# Variants of a nanobody against a YciI family protein: modelled effects at the interface

An aspartate near the end of a helix stands out at this binding site: its negative charge sits among mostly uncharged neighbors and attracts several side chains of the binder. The target is a YciI family protein from Actinomycetota, and the sequence shown may be one domain of it. The binder is a nanobody. Both the structures and the binding outcomes described here are computed, and no experiment has tested them.

Target sequence: MQYVMFMIPSVYGSADADEMPSPEMVDAMMTYNQELADAGVLESLNGLHPPTAGVQVRFGADGSSVSEMESAGAVGGYWILNVSSHEAAVEWARRCPALPGDVLELRQIQQMDDFPEDVQDVVAGYDL

Starting design: QVQLQESGGGLVQAGGSLRLSCAASGSTEGIYSMGWYRQAPGKQRELVAHSYSDGSLKYADSVKGRFTISRDNAKNTVYLQMNSLKPEDTAVYYCNALDRKSPFNQRAYWGQGTQVTVSS

Predicted starting complex, target first:
């Protein structure tokens, strides 16, 4: 089973949304990331630039518009995890050295066999 | 992107030896570790051994003293020498490479696996 684990940092709701993490925080997170990798659980992870560097494209009946995004509640990075169960994904999330107020959001990633055969047949015609 | 090609699996009697190899190709400059995992039927994939670019090594407790990981840096190739094999070592062995482009950009690459079967 694959999960995406989104990091939603509490700092994005504060004046320090652009501040870089301390060496101590980096070390703690790198230790956690190494534990995931050693367990064979880590497929990938990516940190993102702060939401102040981000934009939203919104679609309406008359086309699209581009705007700045709200920093509070924005995603700061994510992991893709390979785990045996939902409970295993939750246990790994609990071990993250997140700060008070941070949120980790776990979402299961769809696989081909989650779809009806007629949908699978359409996809089989593409080399992606 | 990184491609991993394993070889050296097969059938061996208990007490015997095998040597696995894995060659990495493609964009290999960010790879900081290469190693081996294994998965037996009905079990989760488990670490066997890692070799890091700083020369440090890591082994699962179940294989210490019997398995030796080594590396040919010029060929981006990692080897697993498996001695004193037991039926419990029967599994598909997967090569793994860990690529780190930044502190918060990492990706695991996996080979297709090679079967190791140890008969009693």
């Amino acid at each position: 089973m694959q999960y995406v684990m989104f990091m939603i940092p509490s700092v994005y709701g504060s004046a320090d949304a652009d501040e870089m993490p301390s060496p101590e925080m980096v070390d703690a997170m790198m230790t956690y990331n190494q534990e995931l990798a050693d367990a064979g659980v880590l497929e990938s992870l990516n940190g993102l630039h702060p939401p102040t560097a981000g934009v939203q494209v919104r679609f309406g009946a008359d086309g699209s518009s581009v705007s700045e995004m709200e920093s509070a509640g924005a995603v700061g990075g994510y992991w893709i995890l390979n785990v045996s169960s939902h409970e295993a994904a939750v246990e790994w999330a609990r071990r993250c050295p997140a700060l008070p107020g941070d949120v980790l959001e776990l979402r299961q990633i769809q696989q081909m066999d989650d779809f009806p055969e007629d949908v699978q047949d359409v996809v089989a015609g593409y080399d992606l | 992107q990184v491609q991993l090609q394993e070889s050296g699996g097969g059938l061996v009697q208990a007490g015997g030896s095998l040597r696995l190899s894995c060659a990495a190709s493609g964009s290999t400059e960010g790879i900081y570790s290469m190693g081996w995992y294994r998965q037996a039927p009905g079990k989760q994939r488990e670490l066997v051994a890692h070799s890091y670019s700083d020369g440090s090594l890591k082994y699962a407790d179940s294989v210490k003293g019997r398995f030796t990981i080594s590396r040919d840096n010029a060929k981006n190739t990692v080897y697993l020498q498996m001695n004193s094999l037991k039926p419990e070592d029967t599994a598909v062995y997967y090569c793994n490479a860990l690529d780190r482009k930044s502190p918060f950009n990492q990706r695991a690459y996996w080979g297709q696996g090679t079967q190791v079967t140890v008969s009693s």

Residues are numbered sequentially along each chain. The aspartate is target D38. In the starting model, binder K58 (CDR2) forms a salt bridge with it, Y52 (CDR2) hydrogen-bonds to it and to target Q34, and framework Y37 hydrogen-bonds to the backbone of target A37 and D38. The long CDR3 runs along a target strand, where F104, Q106 and A108 pair backbone to backbone with G47, L45 and E43. The side chains of L98, R100 and F104 rest on the helices, against A37, M30, and V26 with M29. Framework Q44 and W110 add contacts at S84 and G40. Each variant below is made from the best design so far and compared with it.

1. F104D + R107D. Both mutations are in CDR3. F104 lies against target V26 and M29 and shares a backbone hydrogen bond with G47, while R107 rests on S44. The pair is predicted to diminish binding strongly, and the best design so far is unchanged. The model finds no reliable placement for either aspartate. A charged side chain probably suits the greasy surface of V26 and M29 poorly, but the two mutations cannot be separated.

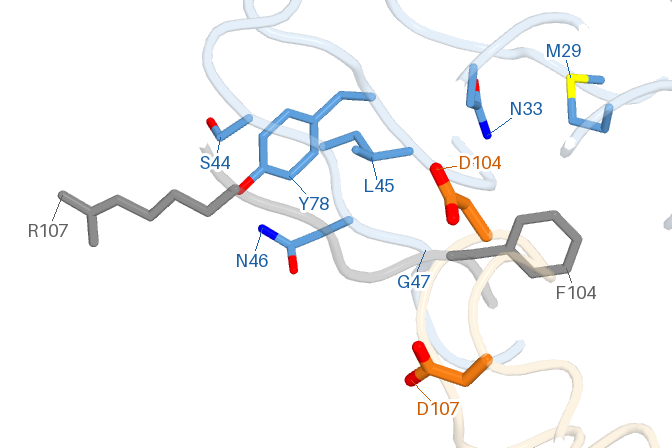
Close-up of F104D and R107D with target residues including M29, S44 and G47; the old side chains are gray, the new ones orange and the target's residues blue. Throughout, dashed lines are the polar contacts of just the one model drawn; the discussion ignores those that don't recur across predictions.

2. F104L. This mutation takes the same CDR3 phenylalanine, with its contacts to target V26, M29 and G47, and replaces it with a smaller greasy residue. The predicted effect is strongly negative, so F104 stays. No dependable pose emerges from which to read new contacts. Leucine keeps the greasy character but lacks the flat aromatic ring, which may be what this spot needs.

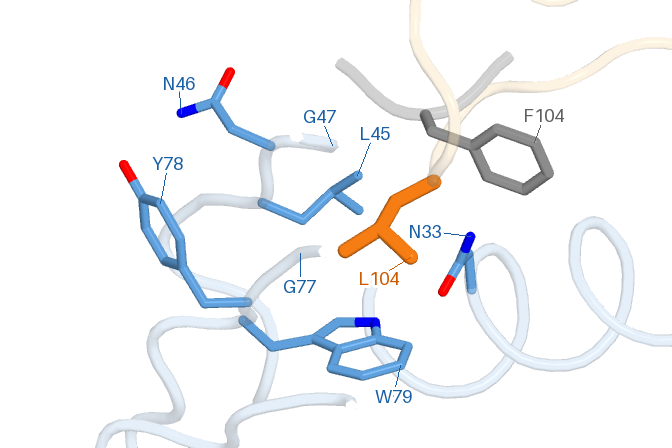
Close-up of F104L with target residues including N33, L45 and G47.

3. Q106H. In CDR3, Q106 pairs through its backbone with target L45 and also lies against that leucine. With histidine here, the variant is a poorer predicted binder, and the best design so far keeps Q106. The histidine has no trustworthy position in the model, so the contacts leave the cause open.

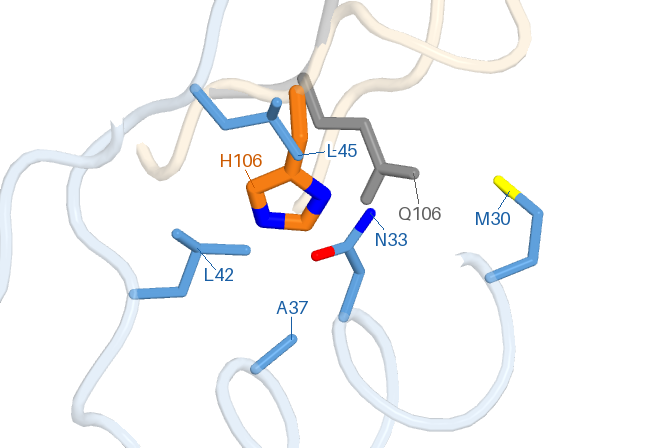
Close-up of Q106H with target residues including M30, L42 and L45.

4. R100G. The CDR3 arginine R100 reaches target M30, and glycine removes its whole side chain. The modelled interaction gets weaker, and R100 is retained. The new model is too uncertain to show what replaces the contact. The likely reason is simple: glycine has no side chain with which to cover M30.

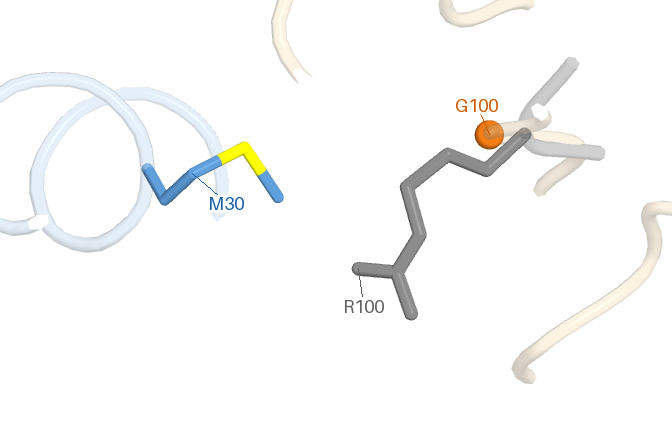
Close-up of R100G with target residue M30.

5. A108P. Near the end of CDR3, A108 pairs backbone to backbone with target E43 and touches it. Proline in its place is predicted to diminish binding by a wide margin, and A108 remains. The model does not settle on a binding arrangement. Proline lacks the backbone N–H of other residues and is more rigid, so it may fit poorly where the loop pairs with a strand.

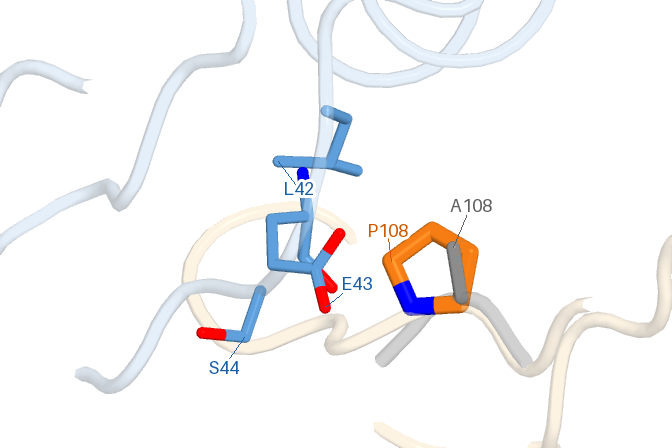
Close-up of A108P, laid onto the earlier design's pose, with target residues L42, E43 and S44.

6. Y32I. Y32, in CDR1, makes only a light contact with target Q34. Isoleucine trades its polar aromatic ring for a purely greasy side chain. The variant is a much poorer predicted binder, and Y32 is kept. No clear pose is available, and so slight a contact does not explain so large a loss. Losing a polar group beside Q34 may contribute.

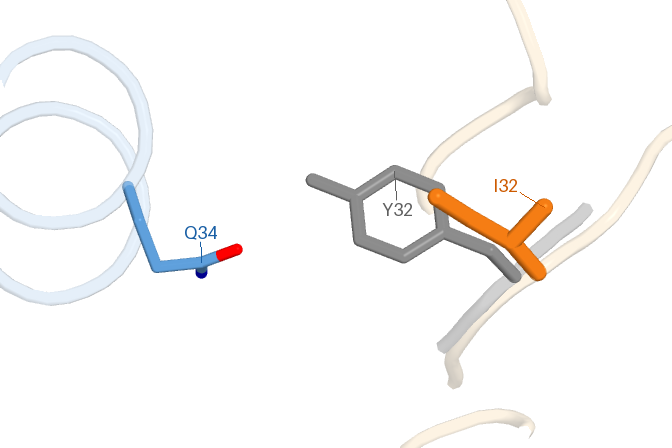
Close-up of Y32I, laid onto the earlier design's pose, with target residue Q34.

7. H50R. H50 sits in CDR2 and only grazes target D38. Arginine is longer and carries a firm positive charge. The mutation is predicted to boost binding, and R50 is carried forward into the best design so far. In the new model, R50 forms a salt bridge with D38. Opposite charges attract, which is the probable source of the gain.

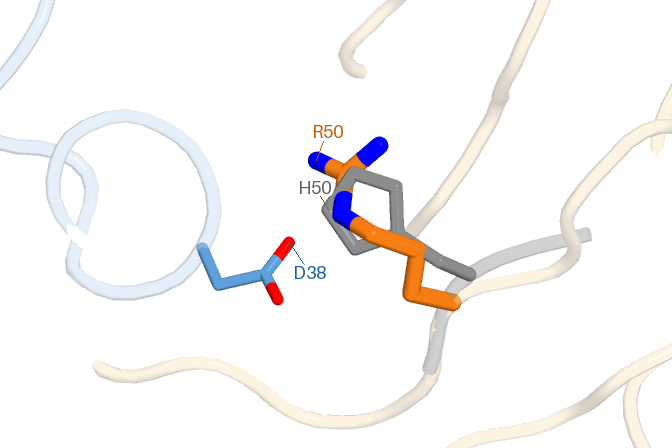
Close-up of H50R with target residue D38.

8. R50H + Y52S. Both mutations are in CDR2, and the first restores the starting histidine. R50 holds the salt bridge with target D38, and Y52 hydrogen-bonds to the same aspartate. Together they make the modelled interaction weaker, so R50 and Y52 stay. H50 returns to a faint contact with D38, and S52 has no lasting contact with the target. Weaker attraction to D38 is a reasonable explanation, though the share of each mutation is unknown.

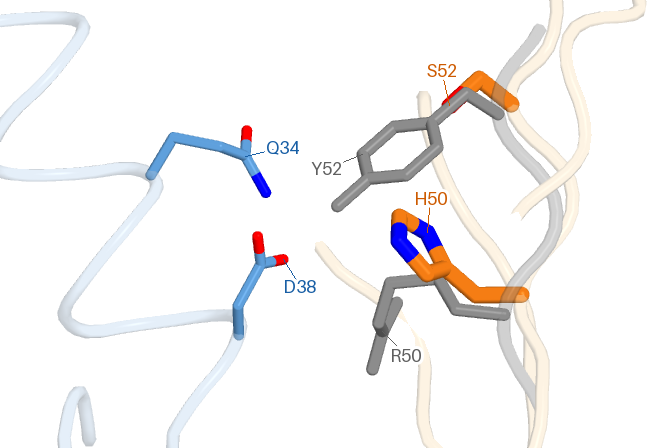
Close-up of Y52S and R50H with target residues Q34 and D38.

9. P103E + N105D. These CDR3 mutations each introduce a negative charge. P103 lightly meets target M30 and N33, and N105 hydrogen-bonds to N46. The predicted effect is strongly negative, and neither mutation is kept. The model offers no firm pose for the new residues. Placing a charge near greasy M30 may be unfavorable, but the variant does not show which mutation does the harm.

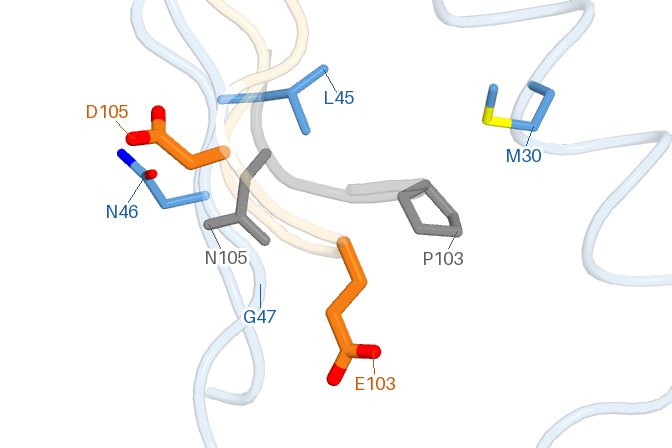
Close-up of P103E and N105D, laid onto the earlier design's pose, with target residues M30, L45, N46 and G47.

10. N105H. Here the same CDR3 asparagine, with its hydrogen bond to target N46, becomes histidine. This is a better predicted binder, and H105 joins R50 in the best design so far. H105 itself has only loose contact with L45 and N46, so its own contacts do not account for the gain. Elsewhere, Y32 now hydrogen-bonds to Q34, which may help.

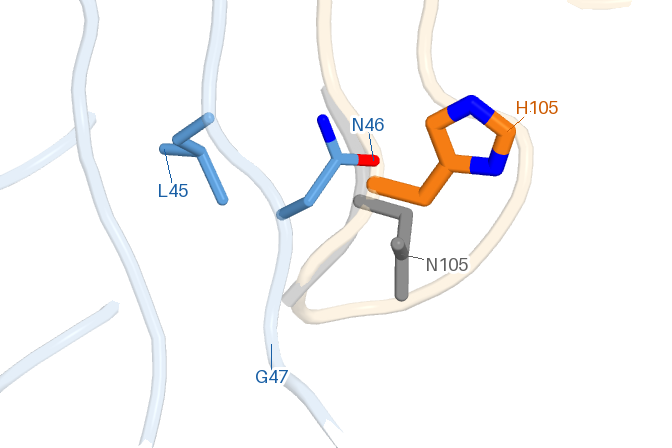
Close-up of N105H with target residues L45, N46 and G47.

11. L98M + F104W. Both positions are in CDR3. L98 rests on target A37, while F104 covers V26 and M29 and pairs through its backbone with G47. The modelled interaction gets stronger, and both mutations are carried forward. M98 now touches L42 as well as A37. W104 keeps the earlier contacts and adds M30 and the surface of G47, although Y32 and Y52 lose their hydrogen bonds to Q34. Larger greasy contact is the likely benefit, but it cannot be assigned to either mutation alone.

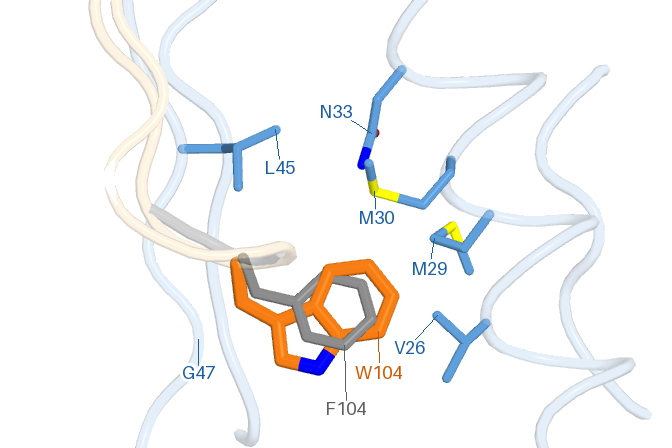
Close-up of F104W with target residues including V26, M29, M30 and G47.

12. K58Y. K58, in CDR2, forms a salt bridge with target D38, and tyrosine has no positive charge to offer. Binding is predicted to diminish greatly, and K58 stays. Y58 finds no stable contact with the target, and framework Y37 loses its hydrogen bond to the D38 backbone. Loss of charge attraction is the probable cause, even with R50 present.

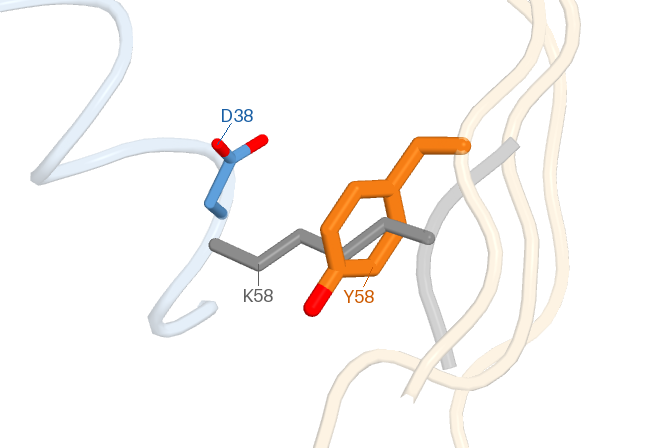
Close-up of K58Y with target residue D38.

13. Y52Q. In CDR2, Y52 lies against target Q34 and hydrogen-bonds to D38. Glutamine is smaller and has an amide in place of the ring. The predicted effect is positive, and Q52 is carried forward. Q52 now hydrogen-bonds to Q34 instead of D38, while M98 loses its contact with A37. Two polar amides suit each other, which may outweigh what is lost.

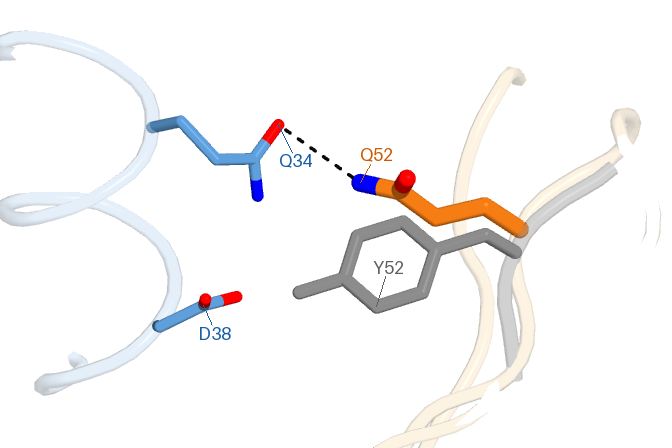
Close-up of Y52Q with target residues Q34 and D38.

14. Q106R. The CDR3 glutamine that pairs with and lies against target L45 now becomes arginine. This is a far poorer predicted binder, and Q106 remains in the best design so far. No reliable pose shows where the arginine goes. A full positive charge is probably a poor match for a leucine.

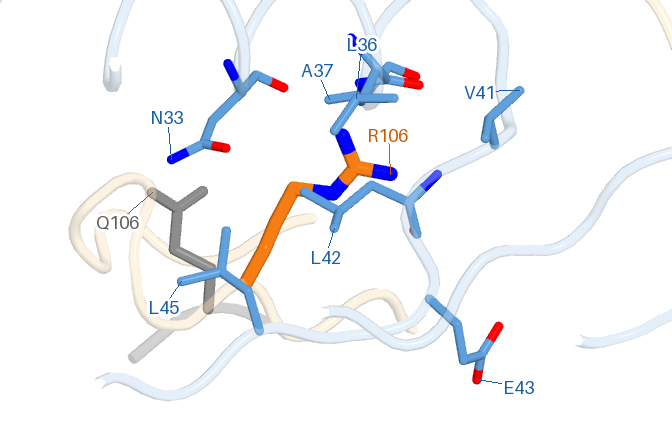
Close-up of Q106R, laid onto the earlier design's pose, with target residues including A37, L42, E43 and L45.

15. W104Q + R107H. In CDR3, W104 spans target V26, M29, M30 and G47, with a backbone hydrogen bond to G47, and R107 rests on S44. The variant is predicted to diminish binding, so W104 and R107 stay. Q104 keeps its contacts with G47 but loses all three helix residues, whereas H107 still touches S44. The missing aromatic surface is the likelier reason, though the mutations were not tested separately.

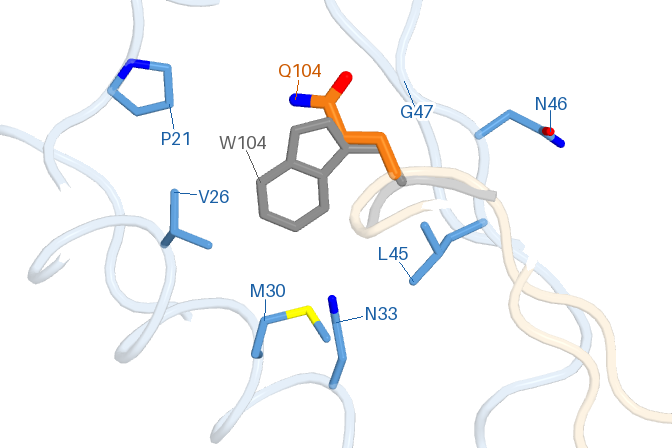
Close-up of W104Q with target residues including V26, M30 and G47.

16. R100I. The CDR3 arginine that reaches target M30 is replaced by a shorter, uncharged, greasy residue. The modelled interaction gets much weaker, and R100 is kept. Yet I100 still touches M30. Other contacts shift: P103 meets V26 and W104 meets P21, while W104 leaves M30, Q52 loses its hydrogen bond to Q34, and Y37 no longer rests on D38. These losses may matter more than the contact at position 100 itself.

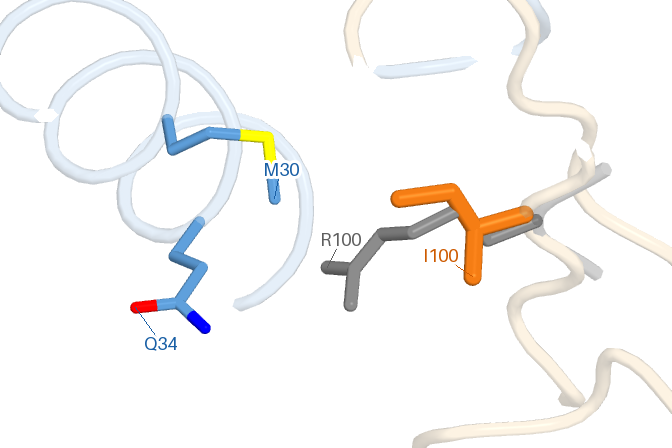
Close-up of R100I with target residues M30 and Q34.

17. Y32L. In CDR1, Y32 lightly touches target Q34 and A37, and leucine removes its ring and hydroxyl. The predicted effect is strongly negative, and Y32 stays. L32 makes no lasting contact. H105 gains a hydrogen bond to N46, but Q52 loses its bond to Q34, R100 leaves M30, and Y37 no longer rests on D38. A greasy side chain probably serves polar Q34 poorly.

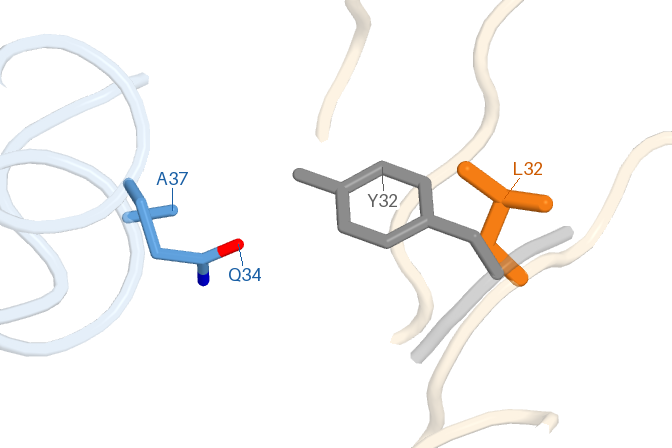
Close-up of Y32L with target residues Q34 and A37.

18. Q106W + R107N. These neighbors are in CDR3: Q106 pairs with and lies against target L45, and R107 rests on S44. Together they are predicted to boost binding, and both are carried forward. W106 keeps the backbone bond to L45 and spreads over M30, N33, Q34, L42 and L45, while N107 only lightly meets E43 and S44. Y32 again hydrogen-bonds to Q34, and M98 again touches A37. The broad aromatic surface is a plausible reason, though N107 may also contribute.

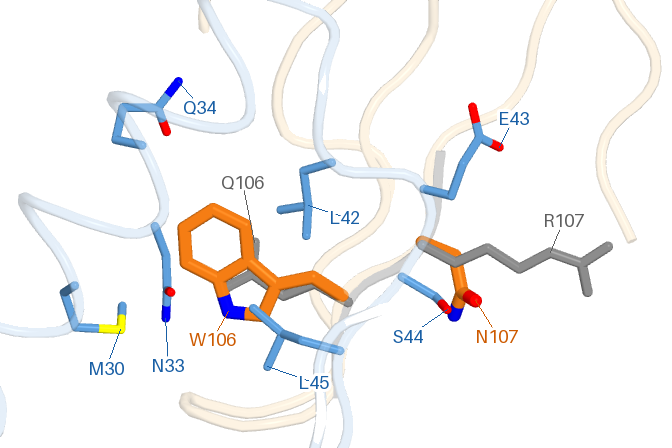
Close-up of Q106W and R107N with target residues including M30, Q34, L42 and L45.

This last variant is the best design overall, and it is predicted to bind far better than the starting design. It carries H50R, Y52Q, L98M, F104W, N105H, Q106W and R107N.

Final design: QVQLQESGGGLVQAGGSLRLSCAASGSTEGIYSMGWYRQAPGKQRELVARSQSDGSLKYADSVKGRFTISRDNAKNTVYLQMNSLKPEDTAVYYCNAMDRKSPWHWNAYWGQGTQVTVSS

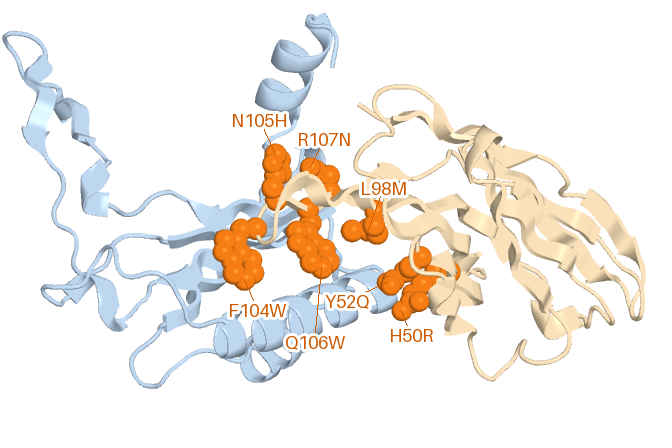
The whole final complex, with the target in pale blue, the binder in pale orange and the side chains that differ from the start as orange spheres.

What this target wants from a binder, as far as the predictions show, begins with positive charge at D38. They favor keeping K58 and adding R50, both of which form salt bridges with it in the final model. Beside them, position 52 favors a polar side chain that can reach Q34, as glutamine does. Position 32 favors tyrosine, since isoleucine and leucine are both predicted to be much worse.

Along CDR3, position 104 favors a large aromatic side chain over V26 and M29. Aspartate, leucine and glutamine all fare worse there, although only leucine was tried alone. Position 106 accepts tryptophan across M30, L42 and L45, tested only together with R107N, whereas histidine and arginine are predicted to weaken binding. Position 100 favors arginine, because glycine and isoleucine both lose ground, even though isoleucine still reaches M30. Position 108 favors alanine over proline where the loop pairs with E43. Methionine at 98 and histidine at 105 belong to the best design, but the first was never isolated and the contacts do not explain the second.

The predictions advise against removing positive charge near D38, shrinking the aromatic residue at 104, or placing proline in the paired stretch at 108. Acidic residues in CDR3 also look unpromising, though they were tried only in pairs.